# Nanobody mutations against a ketosteroid isomerase-like protein

The target is a ketosteroid isomerase-like protein from Bacteroidota. Its site spans strands, helices and loops, mixing aromatic and aliphatic side chains with charged ones.

Target sequence: MSNREILEKANEAFSRGDYEGFLTYCTEDTKWTYVGDRILDGKDKVREYLANAYDESTFQINRYVESGDDLVAIGSIQLKDDRGKIVNYAFCDVWKFRDGKMAELNAFVIKN

Starting nanobody (VHH) sequence: EVQLVESGGRLVRTGGSLRLSCAASGFLFSRYAMGWFRQAPGKEREVVAAINNSGSSTWHADFVKGRFTISRDNAKNTVYLQMNSLKPEDTAVYYCAAFRRIGPHLVYEYWGQGTQVTVSS

This is the structural model for those sequences.
Amino acid sequence: MSNREILEKANEAFSRGDYEGFLTYCTEDTKWTYVGDRILDGKDKVREYLANAYDESTFQINRYVESGDDLVAIGSIQLKDDRGKIVNYAFCDVWKFRDGKMAELNAFVIKN
Amino acid sequence: EVQLVESGGRLVRTGGSLRLSCAASGFLFSRYAMGWFRQAPGKEREVVAAINNSGSSTWHADFVKGRFTISRDNAKNTVYLQMNSLKPEDTAVYYCAAFRRIGPHLVYEYWGQGTQVTVSS
Repeated sequence: MSNREILEKANEAFSRGDYEGFLTYCTEDTKWTYVGDRILDGKDKVREYLANAYDESTFQINRYVESGDDLVAIGSIQLKDDRGKIVNYAFCDVWKFRDGKMAELNAFVIKN
Repeated sequence: EVQLVESGGRLVRTGGSLRLSCAASGFLFSRYAMGWFRQAPGKEREVVAAINNSGSSTWHADFVKGRFTISRDNAKNTVYLQMNSLKPEDTAVYYCAAFRRIGPHLVYEYWGQGTQVTVSS
């Protein structure tokens, strides 16, 4: 299974609220860095992050760049604010895989 | 209209304590995670602490661990930052922000205008 296919399956689990299913695709020491913000170090910290109420908003991946163990997913988020106005964001997620599992994330999100 | 209004910033002495408040209106506060950021003159804005929507999980930056505590009261639509053992390097404008989690992404949707904290030696 390619790293892209692994990420797609993890995101499918995520989209249906199956967060433990998502975590099966992560290494035990998975490390998520929100650049300029915080680090979630380890699967337990990621689990805590995922346990919160999930927004109904969705995101879409428009493009992948893959090289070796690295997979970059580039896409967009449309959020409806509490006034009903659509606000657009762009993202770039840099994933590093180890042994067919998601070992690192560096996430970048910018408001359009 | 969405508003985040910080209050409680003032001049305090080194070693002192201060509690910041951020009052939220115009959105469904209990659906949002909240964070505190700070920015000193000439420096990059940095995250200080964050708290999930229910208040059950918190995160604190290493430079404030053991000294600052984030909390929230969803009945009052307010997020707090308790600041103990203050140091001159804590001098900054403190901002609250509301964010949501979209898949693996943190999206900061609303920001307050800030409250000034000054710590004298």

All structures here are computer models, and every effect on binding is predicted from them rather than measured. Residues are numbered sequentially along each chain, not by an antibody scheme. Each mutant is built on the running best and compared with it.

## Gly103 to Ile and Glu109 to Asp

Gly103 to Ile with Glu109 to Asp, both in CDR3, is strongly disfavored by the calculation. The glycine backbone hydrogen-bonds to target Tyr49, while the glutamate only grazes target Leu79 and Tyr89. The mutant cannot be placed reliably. A branched side chain may distort the loop at 103, but neither mutation is tested alone.

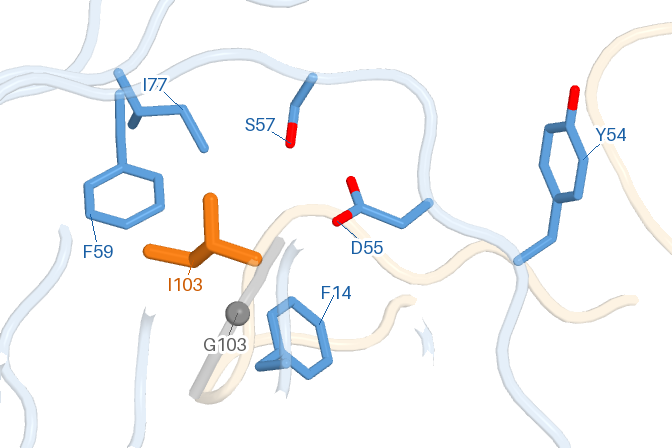
Gly103 to Ile, with the old residue gray, the new one orange and target residues, including Phe14, Tyr54 and Phe59, blue. Each close-up shows one of several predicted models, with close polar atoms joined by dashes; the text counts only contacts that most of the models share.

## Val107 to Trp

Val107 to Trp underperforms badly in silico. This CDR3 valine rests against target Leu79 and Tyr89. With tryptophan no dependable pose emerges, which suggests that the space suits a compact hydrophobic group and cannot take an indole.

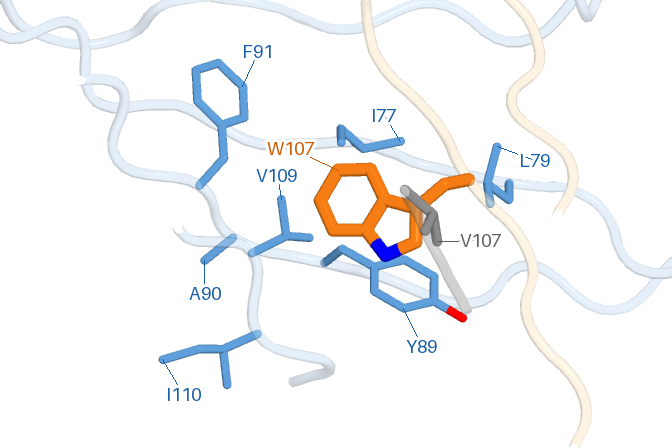
Val107 to Trp, overlaid on the earlier pose, near target Leu79, Tyr89 and Phe91.

## Trp59 to Asp

Trp59 to Asp leaves the prediction about level and is not kept. The CDR2 tryptophan lies against target Arg38, whereas aspartate forms a salt bridge with target Lys45. The new charge pair plausibly offsets the lost packing.

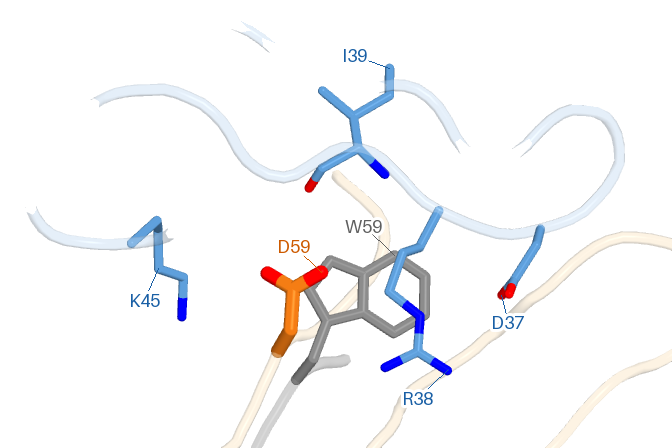
Trp59 to Asp beside target Arg38, Ile39 and Lys45.

## Tyr32 to Trp

The calculation heavily disfavors Tyr32 to Trp in CDR1. The tyrosine makes only glancing contact with target Asp82, yet the mutant has no trustworthy pose. So light a contact does not explain so large a loss.

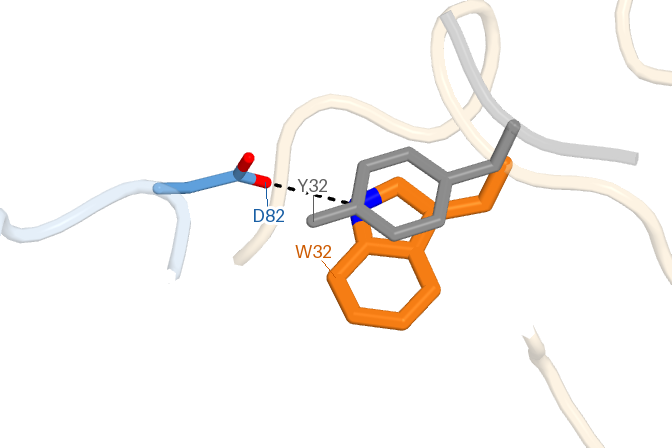
Tyr32 to Trp near target Asp82.

## Tyr108 to Asn

Tyr108 to Asn underperforms in silico. This CDR3 tyrosine hydrogen-bonds to target Asp37 and Arg38 and also leans on that aspartate. The mutant's placement is uncertain, but asparagine probably lacks the reach and surface to do both jobs.

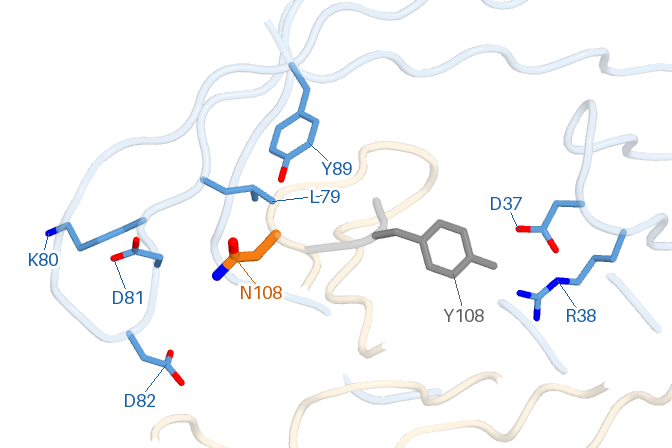
Tyr108 to Asn, overlaid on the earlier pose, with target Asp37, Arg38 and Tyr89.

## Ser57 to Lys and Ile102 to Trp

Together, Ser57 to Lys in CDR2 and Ile102 to Trp in CDR3 are disfavored by the calculation. The serine brushes target Glu48, and the isoleucine nestles against target Asp55, Ile77 and Leu79. The mutant yields no reliable pose. Crowding by tryptophan is a reasonable guess, though the lysine could also be responsible.

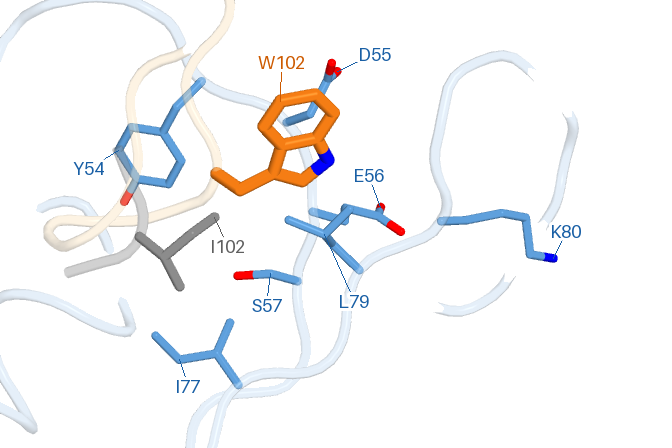
Ile102 to Trp among target Asp55, Ile77 and Leu79.

## Pro104 to Ile

Pro104 to Ile outperforms the starting design in silico and becomes the running best. The CDR3 proline contacts target Trp32 and Phe59, with a backbone hydrogen bond to target Tyr34. Isoleucine keeps that bond, sits against target Phe14 and Trp32, and adds a backbone bond to target Tyr49. Nearby, binder Arg100 trades packing against target Asp55 for a salt bridge with Glu56.

Unlike proline, isoleucine has a backbone NH to donate, so both hydrogen bonding and a closer fit among the aromatic rings may contribute.

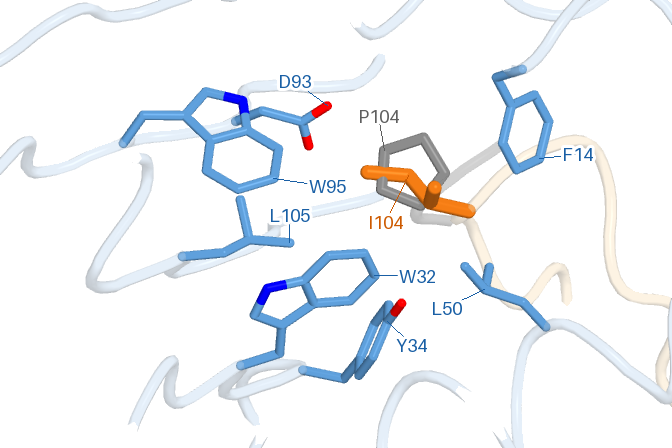
Pro104 to Ile among target Phe14, Trp32, Tyr34 and Trp95.

## Arg31 to Trp and Leu106 to Ile

The mutant combining Arg31 to Trp and Leu106 to Ile underperforms in silico. In CDR1, the arginine's salt bridge to target Glu56 gives way to tryptophan lying against target Asp82. In CDR3, isoleucine retains the leucine's contacts with target Arg38 and Tyr49, while framework Val47 loses target Asp37. The broken salt bridge is a plausible cause, though this pair alone cannot establish it.

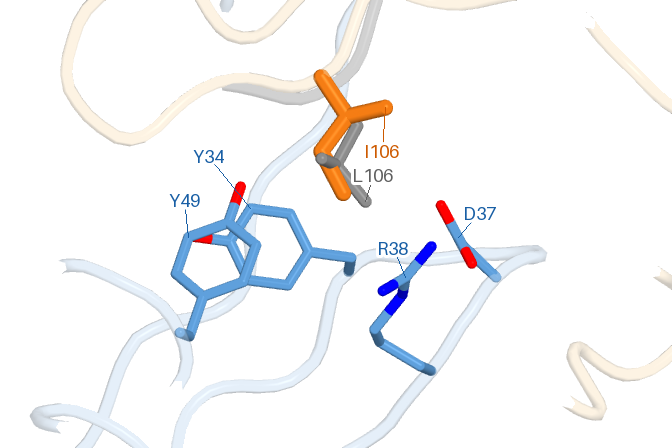
Leu106 to Ile beside target Tyr34, Arg38 and Tyr49.

## Arg101 to Tyr and Tyr108 to Gln

The calculation disfavors Arg101 to Tyr paired with Tyr108 to Gln, both in CDR3. The arginine runs along target Tyr49, Leu50 and Ala53 and hydrogen-bonds to the Leu50 backbone. Tyrosine touches target Tyr49, Asn52 and Ala53 without that bond. Gln108 makes no lasting contact, forfeiting the bonds to target Asp37 and Arg38.

The pose also shifts: binder Trp59 leaves target Arg38, for example, while binder Tyr32 gains a bond to target Asp82. Lost polar anchoring at either mutated position could explain the decline.

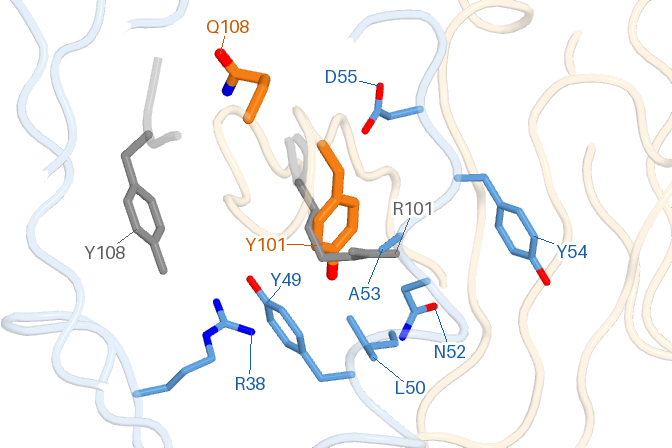
Arg101 to Tyr and Tyr108 to Gln, with target Arg38, Tyr49, Leu50 and Asn52.

## Ser54 to Asp

Ser54 to Asp makes little difference to the calculation and is set aside. Neither residue at this CDR2 position engages the target consistently. Binder Arg100 swaps its salt bridge to target Glu56 for packing against Asp55 and Leu79, with no evident net effect.

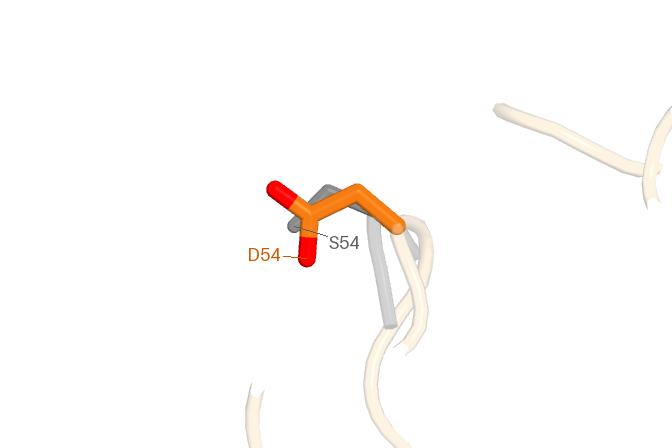
Ser54 to Asp, with no target residue close enough to draw.

## Ala33 to Gly

Ala33 to Gly is favored by the calculation and carried forward. Neither residue at this CDR1 position holds a target contact, and binder Arg100 loses its salt bridge to target Glu56. The contacts do not explain the gain, although removing a methyl group might let neighboring loops settle differently.

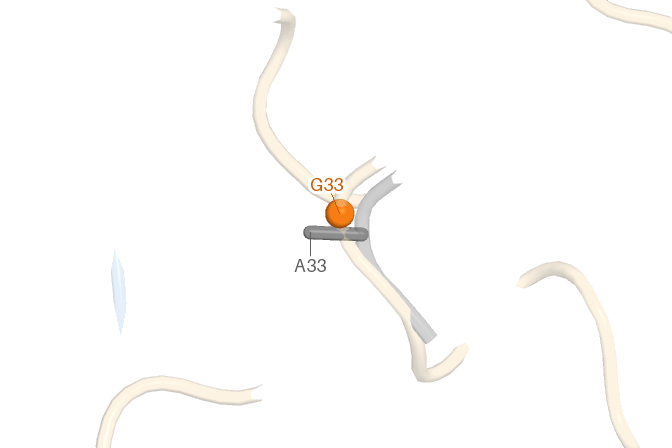
Ala33 to Gly, with no target residue within drawing range.

## Ser57 to Thr and Glu109 to Leu

With Ser57 to Thr and Glu109 to Leu, the mutant outperforms the running best in silico, and both are kept. Binder position 57 exchanges a hydrogen bond to target Asn52 for packing against Glu48. Where the glutamate only skimmed target Leu79 and Tyr89, leucine settles against Leu79 and Asp81.

Binder Tyr108 gains a backbone bond to target Tyr89, while binder Arg100 and Val107 lose contacts with target Lys80 and Leu79, respectively. Leucine may help by replacing a negative charge near an aspartate with nonpolar surface, but this comparison cannot divide the credit.

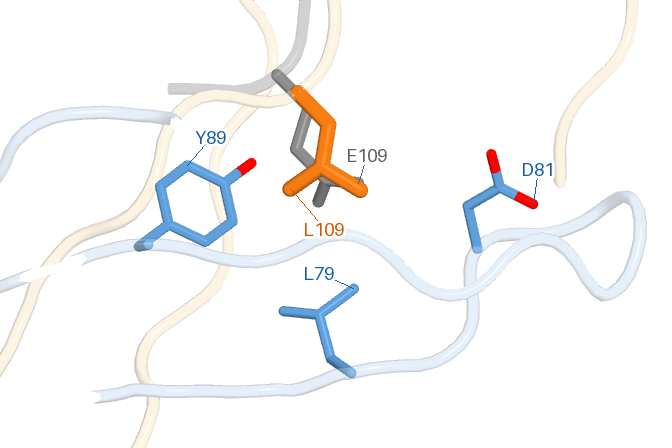
Glu109 to Leu beside target Leu79, Asp81 and Tyr89.

## Thr57 to Gln and Tyr108 to Asn

Thr57 to Gln plus Tyr108 to Asn is disfavored by the calculation. Glutamine reaches further than threonine, touching and hydrogen-bonding to target Glu48 and Asn52. Asn108 keeps a bond to target Asp37 but loses the packing there and the bonds to target Arg38 and Tyr89. Binder Leu109 also parts from target Asp81, though contacts form elsewhere. Since Tyr108 to Asn underperforms alone in the starting design, it is the likelier cause.

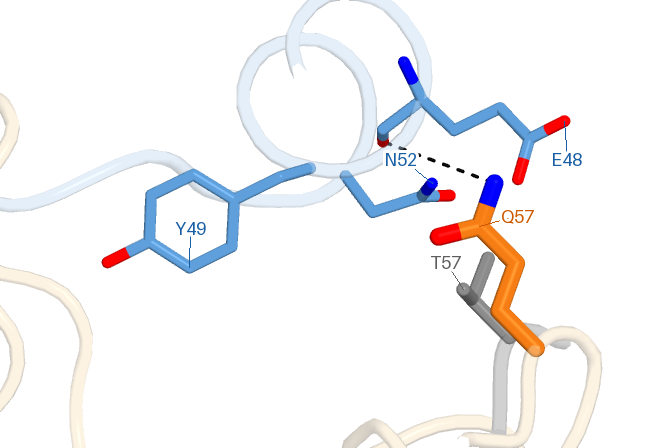
Thr57 to Gln near target Glu48, Tyr49 and Asn52.

## Leu106 to Ile

On its own, Leu106 to Ile roughly ties the running best in silico, so leucine stays. Both isomers fit against target Tyr34, Arg38 and Tyr49, and added contacts from binder Phe99 and Arg101 bring no clear benefit. This points to Arg31 to Trp as the liability in the earlier pair, although the background has since changed.

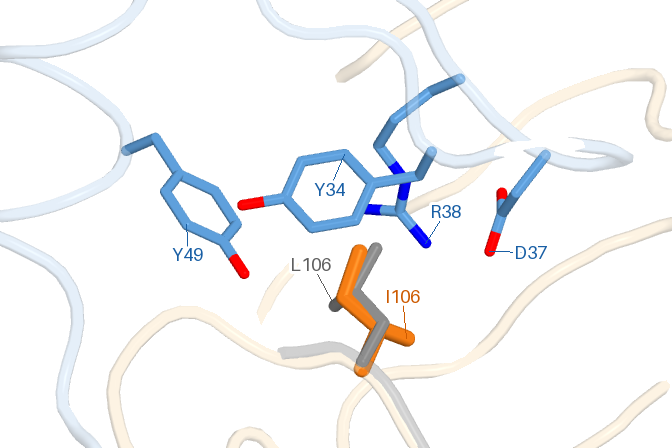
Leu106 to Ile with target Tyr34, Asp37, Arg38 and Tyr49.

## Arg101 to Gln

The calculation is essentially indifferent to Arg101 to Gln, which is not adopted. Arginine here contacts target Tyr49, Leu50 and Tyr54 and bonds to the target backbone at Leu50, Asn52 and Asp55. Glutamine just touches target Tyr49 and bonds to its backbone. A flexible hydrogen-bond donor apparently suffices, without the positive charge.

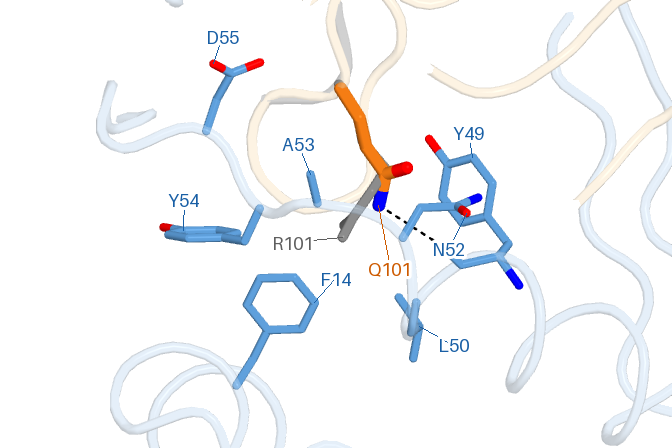
Arg101 to Gln alongside target Tyr49, Leu50, Tyr54 and Asp55.

## Leu106 to Gly

Leu106 to Gly underperforms the running best in silico. Packing against target Tyr34, Arg38 and Tyr49 disappears, and glycine offers only a backbone bond to that last tyrosine. Given that isoleucine is tolerated, the position seems to need hydrophobic bulk more than an exact shape.

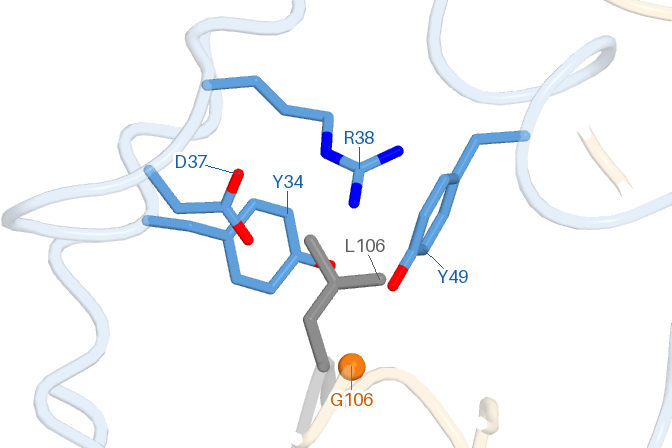
Leu106 to Gly near target Tyr34, Arg38 and Tyr49.

## Thr57 to Ser

Reverting Thr57 to Ser is about neutral in silico, and threonine remains. Serine preserves the contact with target Glu48 and adds a hydrogen bond to it. Because the reversion costs so little, Glu109 to Leu probably supplies the gain in the earlier double mutant.

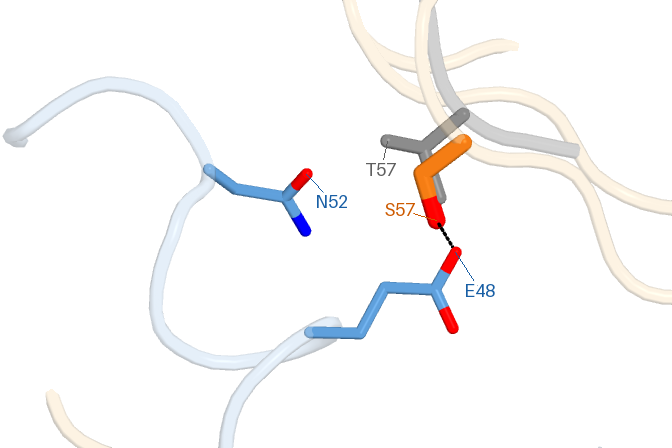
Thr57 to Ser beside target Glu48 and Asn52.

## Phe99 to Tyr

The calculation favors Phe99 to Tyr, which joins the running best. The CDR3 phenylalanine scarcely reaches target Arg38, whereas tyrosine both lies against it and hydrogen-bonds to it. Binder Arg101 gains a bond to the backbone of target Tyr49, and binder Ile104 loses contact with target Trp95. The added hydroxyl likely helps by giving the target arginine a polar partner while preserving the ring.

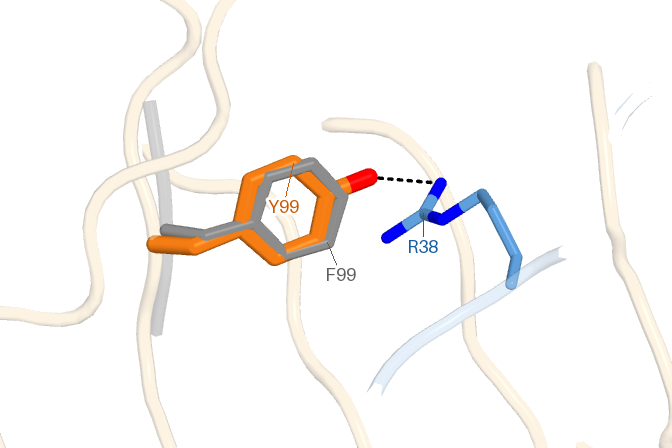
Phe99 to Tyr next to target Arg38.

## The resulting design and what the target wants

The overall best carries Ala33 to Gly, Ser57 to Thr, Phe99 to Tyr, Pro104 to Ile and Glu109 to Leu. It far outperforms the starting design in silico, and its interface is predicted with confidence.

Final sequence: EVQLVESGGRLVRTGGSLRLSCAASGFLFSRYGMGWFRQAPGKEREVVAAINNSGSTTWHADFVKGRFTISRDNAKNTVYLQMNSLKPEDTAVYYCAAYRRIGIHLVYLYWGQGTQVTVSS

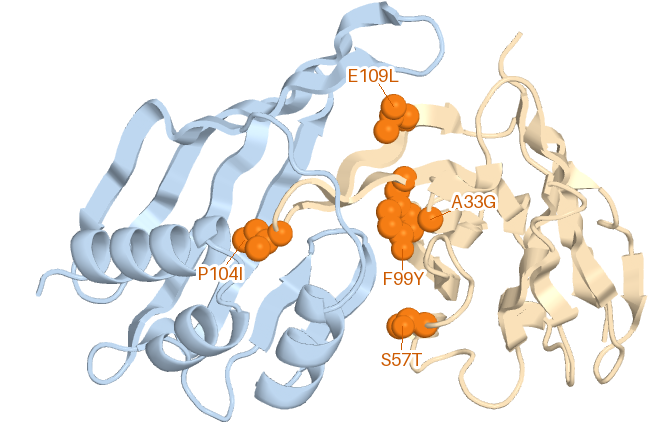
The final complex, with the target pale blue, the binder pale orange and side chains that differ from the start as orange spheres.

The predictions favor an interface carried by CDR3, with aliphatic side chains on the target's nonpolar surfaces. Binder Ile102 meets target Ile77 and Leu79, Ile104 meets target Phe14 and Trp32, and Val107 meets target Tyr89. Leucine or isoleucine serves at 106, and leucine appears preferable to glutamate at 109. Binder His105, never mutated, sits among target Ile77, Phe91 and Val109 and hydrogen-bonds to target Asp93.

Around this core, the predictions favor tyrosines at binder 99 and 108, which combine packing with hydrogen bonds to target Arg38 and Asp37. They accept arginine or glutamine at 101 and prefer glycine to alanine at 33, for unclear reasons. CDR2 is more permissive, tolerating aspartate at 54 or 59 and serine or threonine at 57.

The calculations argue against tryptophan at binder 32 or 107, a small amide at 108 and removal of the side chain at 106. Tryptophan at 31 or 102 and isoleucine at 103 also warrant caution, though each is disfavored only as part of a double mutant.